# A nanobody against a YgjP-like metallopeptidase domain

The site on this target, a YgjP-like metallopeptidase domain-containing protein from the Parcubacteria group, poses two chemical problems at once. Exposed leucines, prolines and a phenylalanine offer an apolar surface, but beside them runs a helix rich in arginine, whose charges need either water or a polar partner. The binder is a 124-residue nanobody. All structures and outcomes here are computed predictions, not measurements, and real binding may differ.

Target sequence: MSKHYRAHKERARGYVKERVETLSAVYGFQYGRIAIRNTKRSWGSCSELGNLNFNYKIVFLPDSLAEYIIVHELCHLREFNHSTRFWKHVESIIPDWKERRRALKRLERLPARVLYCSKEN

Starting nanobody: QVQLVESVGGLVQPGDSLRLSCAASGPTSLILVMAWFRQVPGKEREFVSHIFDNGFTNYADSVEGRFTISRDSAKRTVYLQMNTLAPEDTAAYYCAALFLSPDSYYDDDPFDSWGQGTLVTVSS

A model of the two together, with the target as the first chain:
């Protein structure tokens, strides 16, 4: 387990938990466990059993992009695949999801050391 | 489109300080990231610093501890306070911004807008 991951894992857990709880109360999501991961491949996932996983690096993103990631995974509780129905669920919560997804993909082009090793200002 | 305008740079001596600003004008899109890059002629543009809309900052190793990025309360102007300047800091400095925008342009650039650049010269 990396030193950076250990240093930020619990902050990431609190950040995600608070937002999942708020969104679930408003939109009626029922989810299983929330886990924090350190992966290079994804920002999050949702199992068929409704267990949510999030990359700890989510806390280093702009809040609107982090929100998009969280909503994306919550919507998998309703639609497992990225069907038209899935994106309608996302859009109902985040009307500008396309802009957020575009911005996230562009930000990901920056080197990881640029994105994730900052101190809070 | 949002336009970015850097302040005038300058010619300074080693050890001096200089403050750059970059103001965004145009549509009121949410600016997620404002950043500074620099380029020495004949070399690739290199990252200097960025600030996110939530206040998180990051710095290149070569400037950490000497440079400070900040922004105004409206989040439309970014500043770069450059302290303890050395000849190796001589470069054209560019600001850049990433927006929440319905822009569908295909490109590999992580930023939507770039300033025209401002020259900082630290005498040797």
């Amino acid at each position: 387990m990396s030193k950076h991951y250990r240093a930020h894992k619990e902050r990431a857990r609190g950040y995600v938990k608070e937002r999942v709880e708020t969104l679930s109360a408003v939109y009626g999501f029922q989810y299983g466990r929330i886990a924090i991961r350190n992966t290079k491949r994804s920002w999050g996932s949702c199992s068929e059993l409704g267990n949510l996983n999030f990359n700890y690096k989510i806390v280093f993103l702009p809040d609107s992009l982090a929100e998009y990631i969280i909503v994306h995974e919550l919507c998998h509780l309703r639609e497992f695949n990225h069907s038209t129905r899935f994106w309608k669920h996302v859009e109902s919560i985040i009307p500008d999801w396309k802009e957020r997804r575009r911005a996230l993909k562009r930000l990901e082009r920056l080197p990881a050391r640029v994105l994730y090793c900052s101190k809070e200002n | 489109q949002v336009q970015l305008v850097e302040s005038v740079g300058g010619l300074v001596q080693p050890g001096d300080s200089l403050r750059l600003s970059c103001a965004a004008s145009g549509p009121t899109s949410l600016i997620l990231v404002m950043a500074w890059f620099r380029q020495v002629p004949g070399k690739e543009r290199e990252f200097v610093s960025h600030i996110f809309d939530n206040g998180f900052t990051n710095y290149a190793d070569s400037v950490e501890g000497r440079f400070t990025i900040s922004r105004d309360s409206a989040k439309r102007t970014v500043y770069l306070q450059m302290n303890t300047l050395a000849p190796e800091d001589t470069a054209a400095y560019y600001c850049a911004a990433l927006f929440l925008s319905p822009d569908s342009y295909y490109d590999d650039d992580p930023f939507d807008s770039w300033g025209q650049g401002t020259l900082v010269t630290v005498s040797s």

Numbering is sequential along each chain and follows no antibody scheme. At the start, the binder's CDR1 and CDR2 loops meet the patch around target Phe60 and Pro62, while CDR3 lies along the helix bearing target Arg102 and Arg106. Each variant is built on the current lead and compared with it.

## The arginine-rich helix and the loop beyond it

Once P102N/Y105D is introduced, the nanobody becomes a tighter binder in the prediction. In CDR3, Tyr105 has no lasting contact with the target, whereas Asp105 forms salt bridges with target Arg106 and Arg109. Binder Asn102 also rests against target Glu99, which the proline only grazes, although binder Phe99 loses a backbone hydrogen bond with target Arg102. A carboxylate suits this basic helix, but the two substitutions arrive together and neither can take sole credit. Both are carried forward.

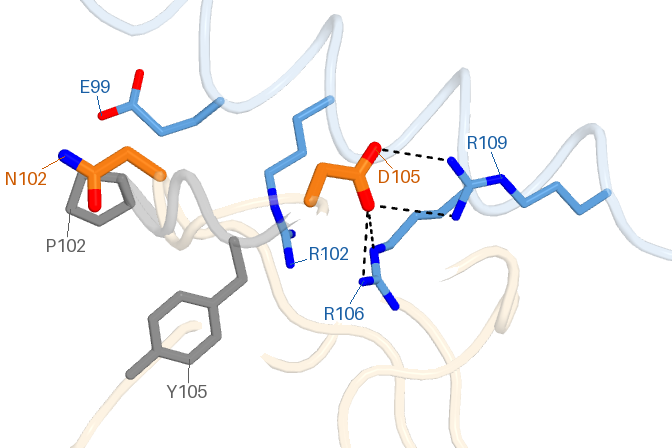
Y105D and P102N near target Glu99, Arg102, Arg106 and Arg109, with old side chains in gray, new ones in orange and target residues in blue. Dashes in these pictures mark polar contacts in a single prediction; only those that persist from model to model count as bonds in the text.

N58E is likely an improvement in predicted binding. In CDR2, Asn58 hydrogen-bonds to the backbone of target Arg113, Val114 and Tyr116. Glu58 keeps only the bond to Val114 and lies against target Ala112 and Val114. Some hydrogen bonds elsewhere also go, but binder Val33 now reaches target Leu110 and binder Phe52 reaches target Leu107. The benefit may come from this resettling onto apolar surface. The variant becomes the current lead.

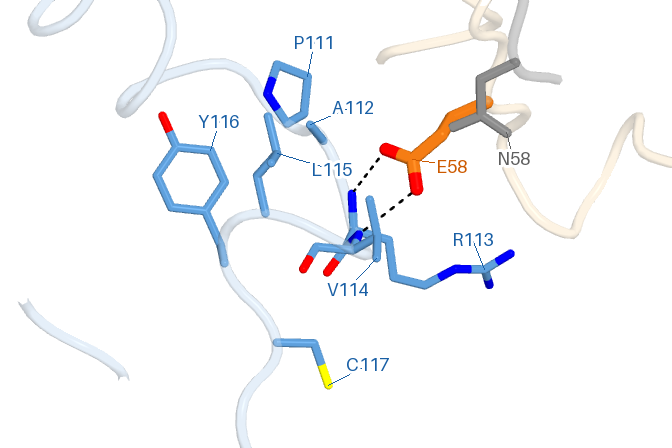
N58E beside the target stretch from Pro111 to Cys117.

## The patch around target Pro62

For L32F, predicted binding to the target is far lower. Leu32 in CDR1 fits against target Pro62 and Leu65, and with phenylalanine there the nanobody cannot be placed reliably. Both side chains are apolar, so the likely difficulty is shape: a larger, rigid ring may not fit where leucine does. Leu32 stays.

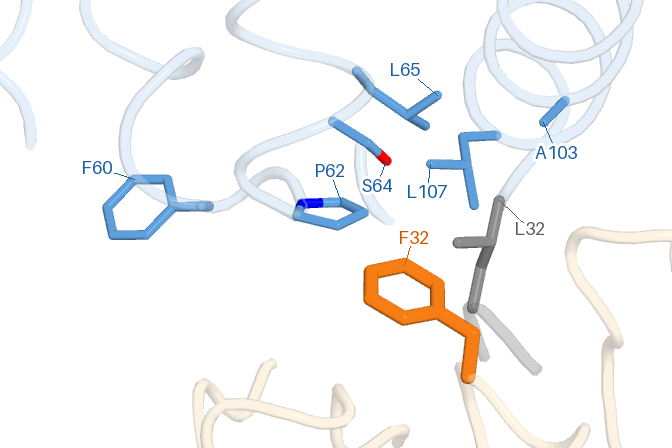
L32F among target Phe60, Pro62, Leu65, Ala103 and Leu107.

D53Q is expected to weaken the complex with the target. Asp53 in CDR2 only brushes target Pro62 and Asp63, and Gln53 brushes Pro62 alone. Such faint contacts do not explain the loss. The aspartate may help shape its own loop, but that is conjecture. The current lead keeps it.

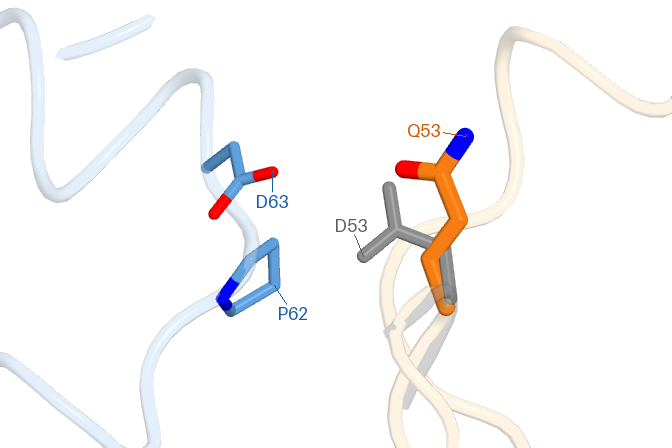
D53Q next to target Pro62 and Asp63.

Once L32D/D53S is introduced, the nanobody is predicted to become a much weaker binder. No dependable bound arrangement emerges, so only the old contacts can be read. Aspartate puts a charge where binder Leu32 covers target Pro62 and Leu65, and burying a charge against hydrocarbon is generally costly. Losing binder Asp53 may add to the damage. Neither substitution is kept.

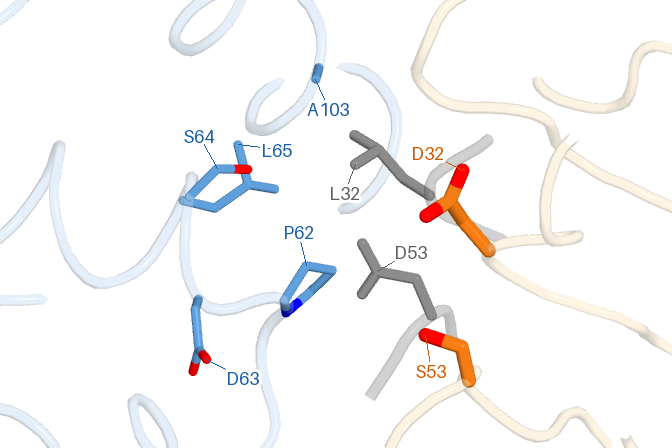
L32D and D53S with target Pro62, Asp63, Ser64 and Leu65.

N54L/N102Y/D108Y/P110D is likely a large setback, and its position on the target is uncertain. In the current lead, binder Asn54 hydrogen-bonds to the backbone of target Phe60 and Leu61, which a leucine side chain cannot do. In CDR3, Pro110 sits against target Arg109 and Leu110, Asp108 shares a backbone hydrogen bond with target Arg109, and Asn102 has no persistent partner at this stage. Lost hydrogen bonds or a loop loosened by removing proline could each be responsible. The whole set is dropped.

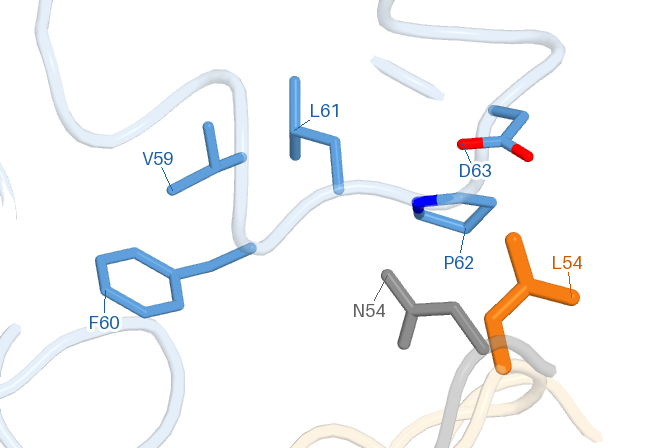
N54L beside target Val59, Phe60, Leu61, Pro62 and Asp63.

For V33Y/F52V/D53R/L98Y, computed binding is far lower, again without a trustworthy model of the complex. In the current lead, binder Val33 touches target Leu110 and binder Leu98 touches target Arg106 and Leu107, so tyrosines may crowd both spots. Valine shrinks binder Phe52, which spans much of the apolar patch, and arginine reverses the charge of binder Asp53. These effects cannot be separated here, and the current lead stands.

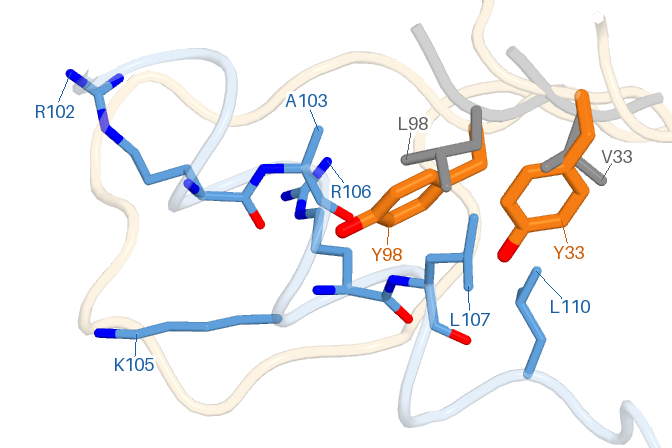
L98Y and V33Y, laid onto the earlier design's pose, near target Ala103, Arg106, Leu107 and Leu110.

## The apolar centre and the helix near target Glu99

L100D is expected to weaken the complex greatly. Leu100 in CDR3 lies against target Glu99 and Arg100, probably using the hydrocarbon stems of those charged residues. Asp100 holds no stable contact, and binder Asp107 loses its backbone hydrogen bond with target Arg109. The short carboxylate offers little apolar surface and may be repelled by target Glu99 and Asp96. An acid evidently does not suit every part of this helix, and Leu100 stays.

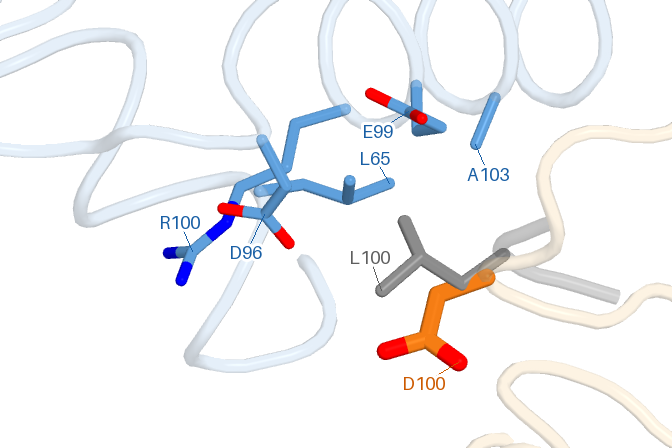
L100D among target Leu65, Asp96, Glu99, Arg100 and Ala103.

Once F52I is introduced, the modelled nanobody becomes a far weaker binder. Phe52 in CDR2 bridges target Phe60 and Pro62 to target Leu107, Leu110 and Leu115. Ile52 touches target Phe60, Leu61 and Pro62 but reaches none of those more distant leucines. Binder Val33 also loses target Leu110, and binder Asn54 loses its hydrogen bond to target Phe60. Being apolar seems insufficient without the reach of the ring, so Phe52 is retained.

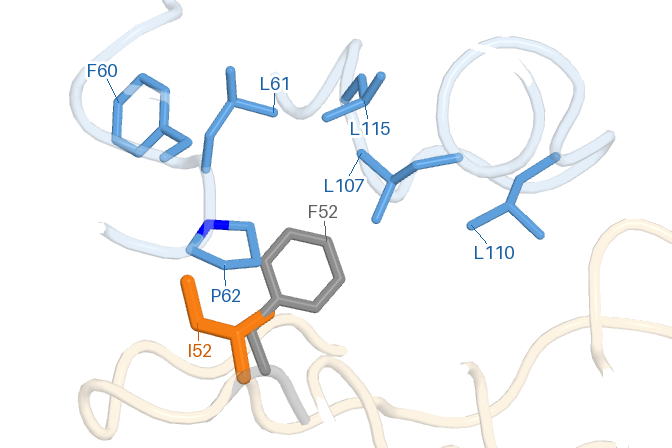
F52I with target Phe60, Leu61, Pro62, Leu107, Leu110 and Leu115.

F52L/F56Y/S104D/D107G is likely a major setback for predicted binding. Binder Leu52 touches only target Leu61 and Pro62, and the same neighbouring contacts disappear as with isoleucine. The other binder positions change less: Tyr56 still meets target Phe60, Gly107 keeps the backbone hydrogen bond with target Arg109, and Asp104 gives up only a glancing contact with target Arg106. Position 52 is the main suspect, though this variant does not isolate it. Nothing is carried forward.

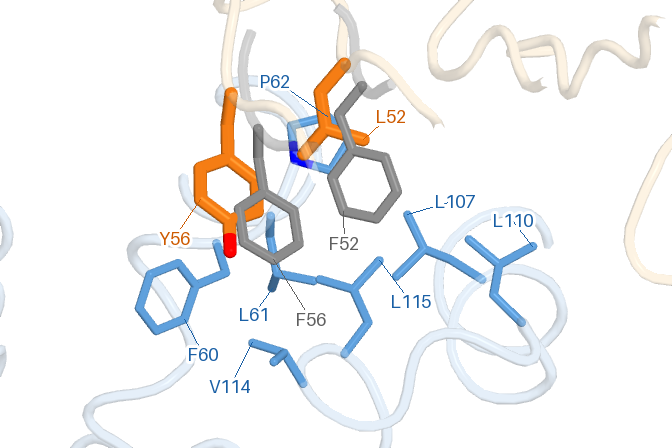
F52L and F56Y near target Phe60, Pro62, Leu107, Leu110 and Leu115.

For S29N/M34V/S101T/D103S, predicted binding is higher. The CDR1 positions, 29 and 34, have no regular contact with the target before or after. In CDR3, Thr101 now grazes target Glu99 and Arg102, and Ser103 grazes the same arginine. The clearer change is at target Arg106, which gains a salt bridge with binder Asp107, a backbone hydrogen bond with binder Asp109 and contact with binder Pro110. This suggests an indirect effect on how CDR3 sits, attributable to no single substitution. All four enter the current lead.

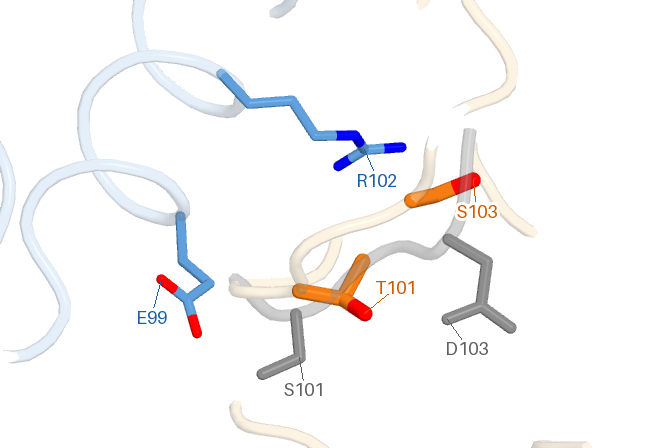
S101T and D103S beside target Glu99 and Arg102.

F52V is expected to weaken the complex severely. Of the surface that binder Phe52 covers, valine retains only target Pro62. Its CDR2 neighbours suffer too: Asn54 loses its hydrogen bond to target Phe60, Phe56 loses target Leu115, and Glu58 no longer lies against target Val114. New backbone hydrogen bonds between CDR3 and target Arg106 do not compensate. Like isoleucine and leucine, valine appears too small to span the patch, and Phe52 stays.

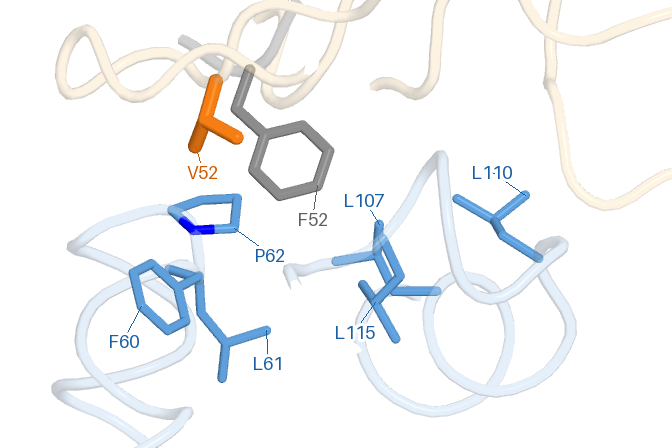
F52V among target Phe60, Pro62, Leu107, Leu110 and Leu115.

## The flanks of the interface

Once F56Y is introduced, the nanobody is predicted to be neither a tighter nor a weaker binder. Either ring at this CDR2 position rests on target Phe60 and Leu115, so the added hydroxyl appears to be tolerated. Salt bridges from binder Asp61 to target Arg113 and from binder Asp107 to target Arg106 drop out without evident cost. The current lead keeps Phe56.

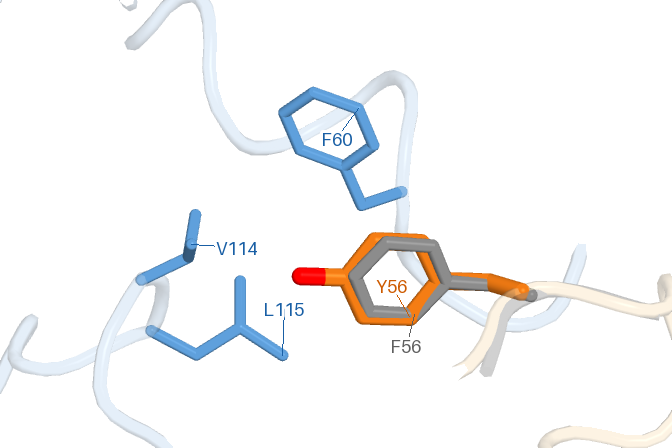
F56Y next to target Phe60, Val114 and Leu115.

F56Y/F111Y is likely a wash. Binder Tyr56 keeps target Phe60 but here loses target Leu115, while Tyr111 in CDR3 covers target Leu110 as the phenylalanine does. Binder Leu100 and Asn102 lose contact with target Glu99, and binder Glu58 gains a hydrogen bond to the backbone of target Arg113. Since F56Y alone is neutral, F111Y seems roughly neutral too. Neither is adopted.

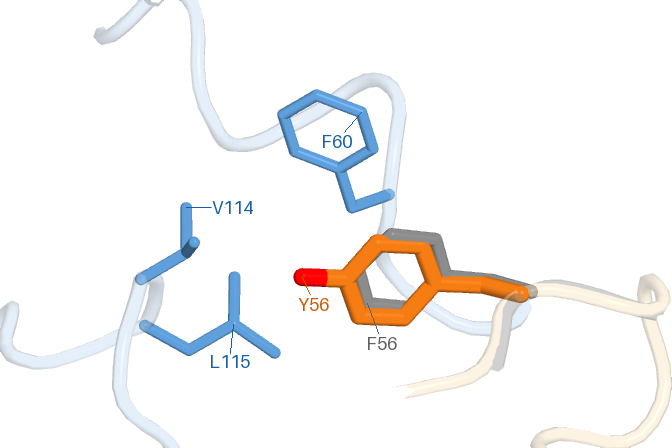
F56Y in the paired variant, with target Phe60, Val114 and Leu115.

For D53Y/D112E, expected binding is far lower, and the nanobody has no well-defined placement. Asp112 in CDR3 forms salt bridges with target Arg102 and Arg106. Glutamate keeps the charge, but its extra methylene could misalign it. Tyrosine also adds bulk near target Pro62, at a binder position where glutamine is already unfavourable. Either substitution could account for the result, and both are discarded.

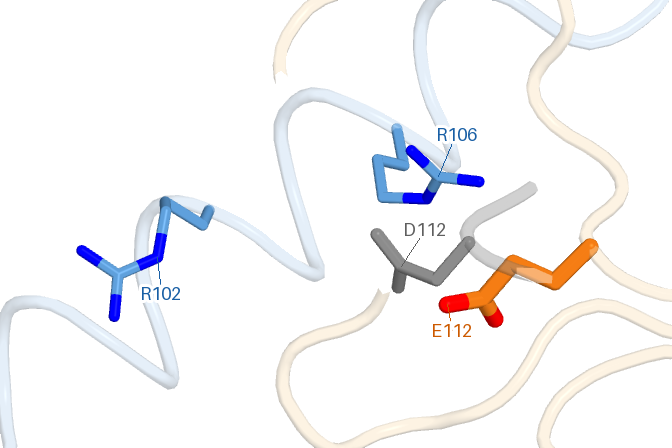
D112E beside target Arg102 and Arg106.

## The interface as a whole

The best design overall carries S29N/M34V/N58E/S101T/P102N/D103S/Y105D. It is predicted to bind far better than the starting nanobody, and its interface is modelled with confidence.

Final sequence: QVQLVESVGGLVQPGDSLRLSCAASGPTNLILVVAWFRQVPGKEREFVSHIFDNGFTEYADSVEGRFTISRDSAKRTVYLQMNTLAPEDTAAYYCAALFLTNSSDYDDDPFDSWGQGTLVTVSS

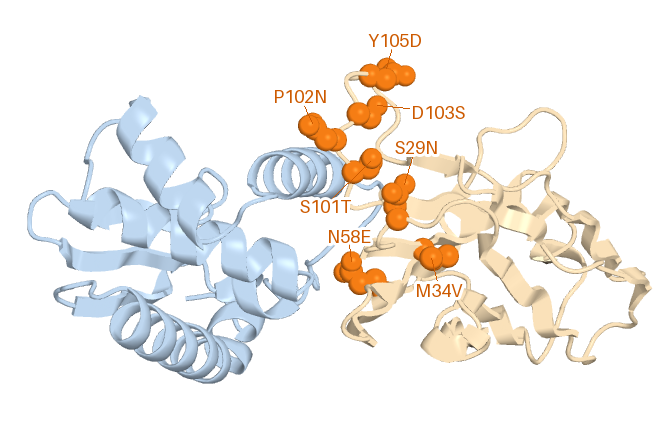
The whole final complex, with the target in pale blue, the binder in pale orange and side chains that differ from the start as orange spheres.

The predictions favor a closely fitted apolar centre. Binder position 52 calls for phenylalanine, which reaches from target Phe60 and Pro62 across to target Leu107, Leu110 and Leu115. Leucine is preferred at binder positions 32 and 100, while positions 56 and 111 accept phenylalanine or tyrosine. In CDR2, glutamate is favored over asparagine at 58 and aspartate over glutamine at 53. Binder Asn54 supplies hydrogen bonds to the target backbone, though it is never tested alone.

Along the helix, the favored designs bring an acidic stretch of CDR3 to target Arg102, Arg106 and Arg109. In the final model, binder Asp107 and Asp112 make the salt bridges there, while binder Asp105, Asp108 and Asp109 take part in backbone hydrogen bonds. The predictions argue against a smaller aliphatic residue at binder position 52, a bulky ring or probably a charge at 32, and an acid at 100, where the binder faces target Glu99.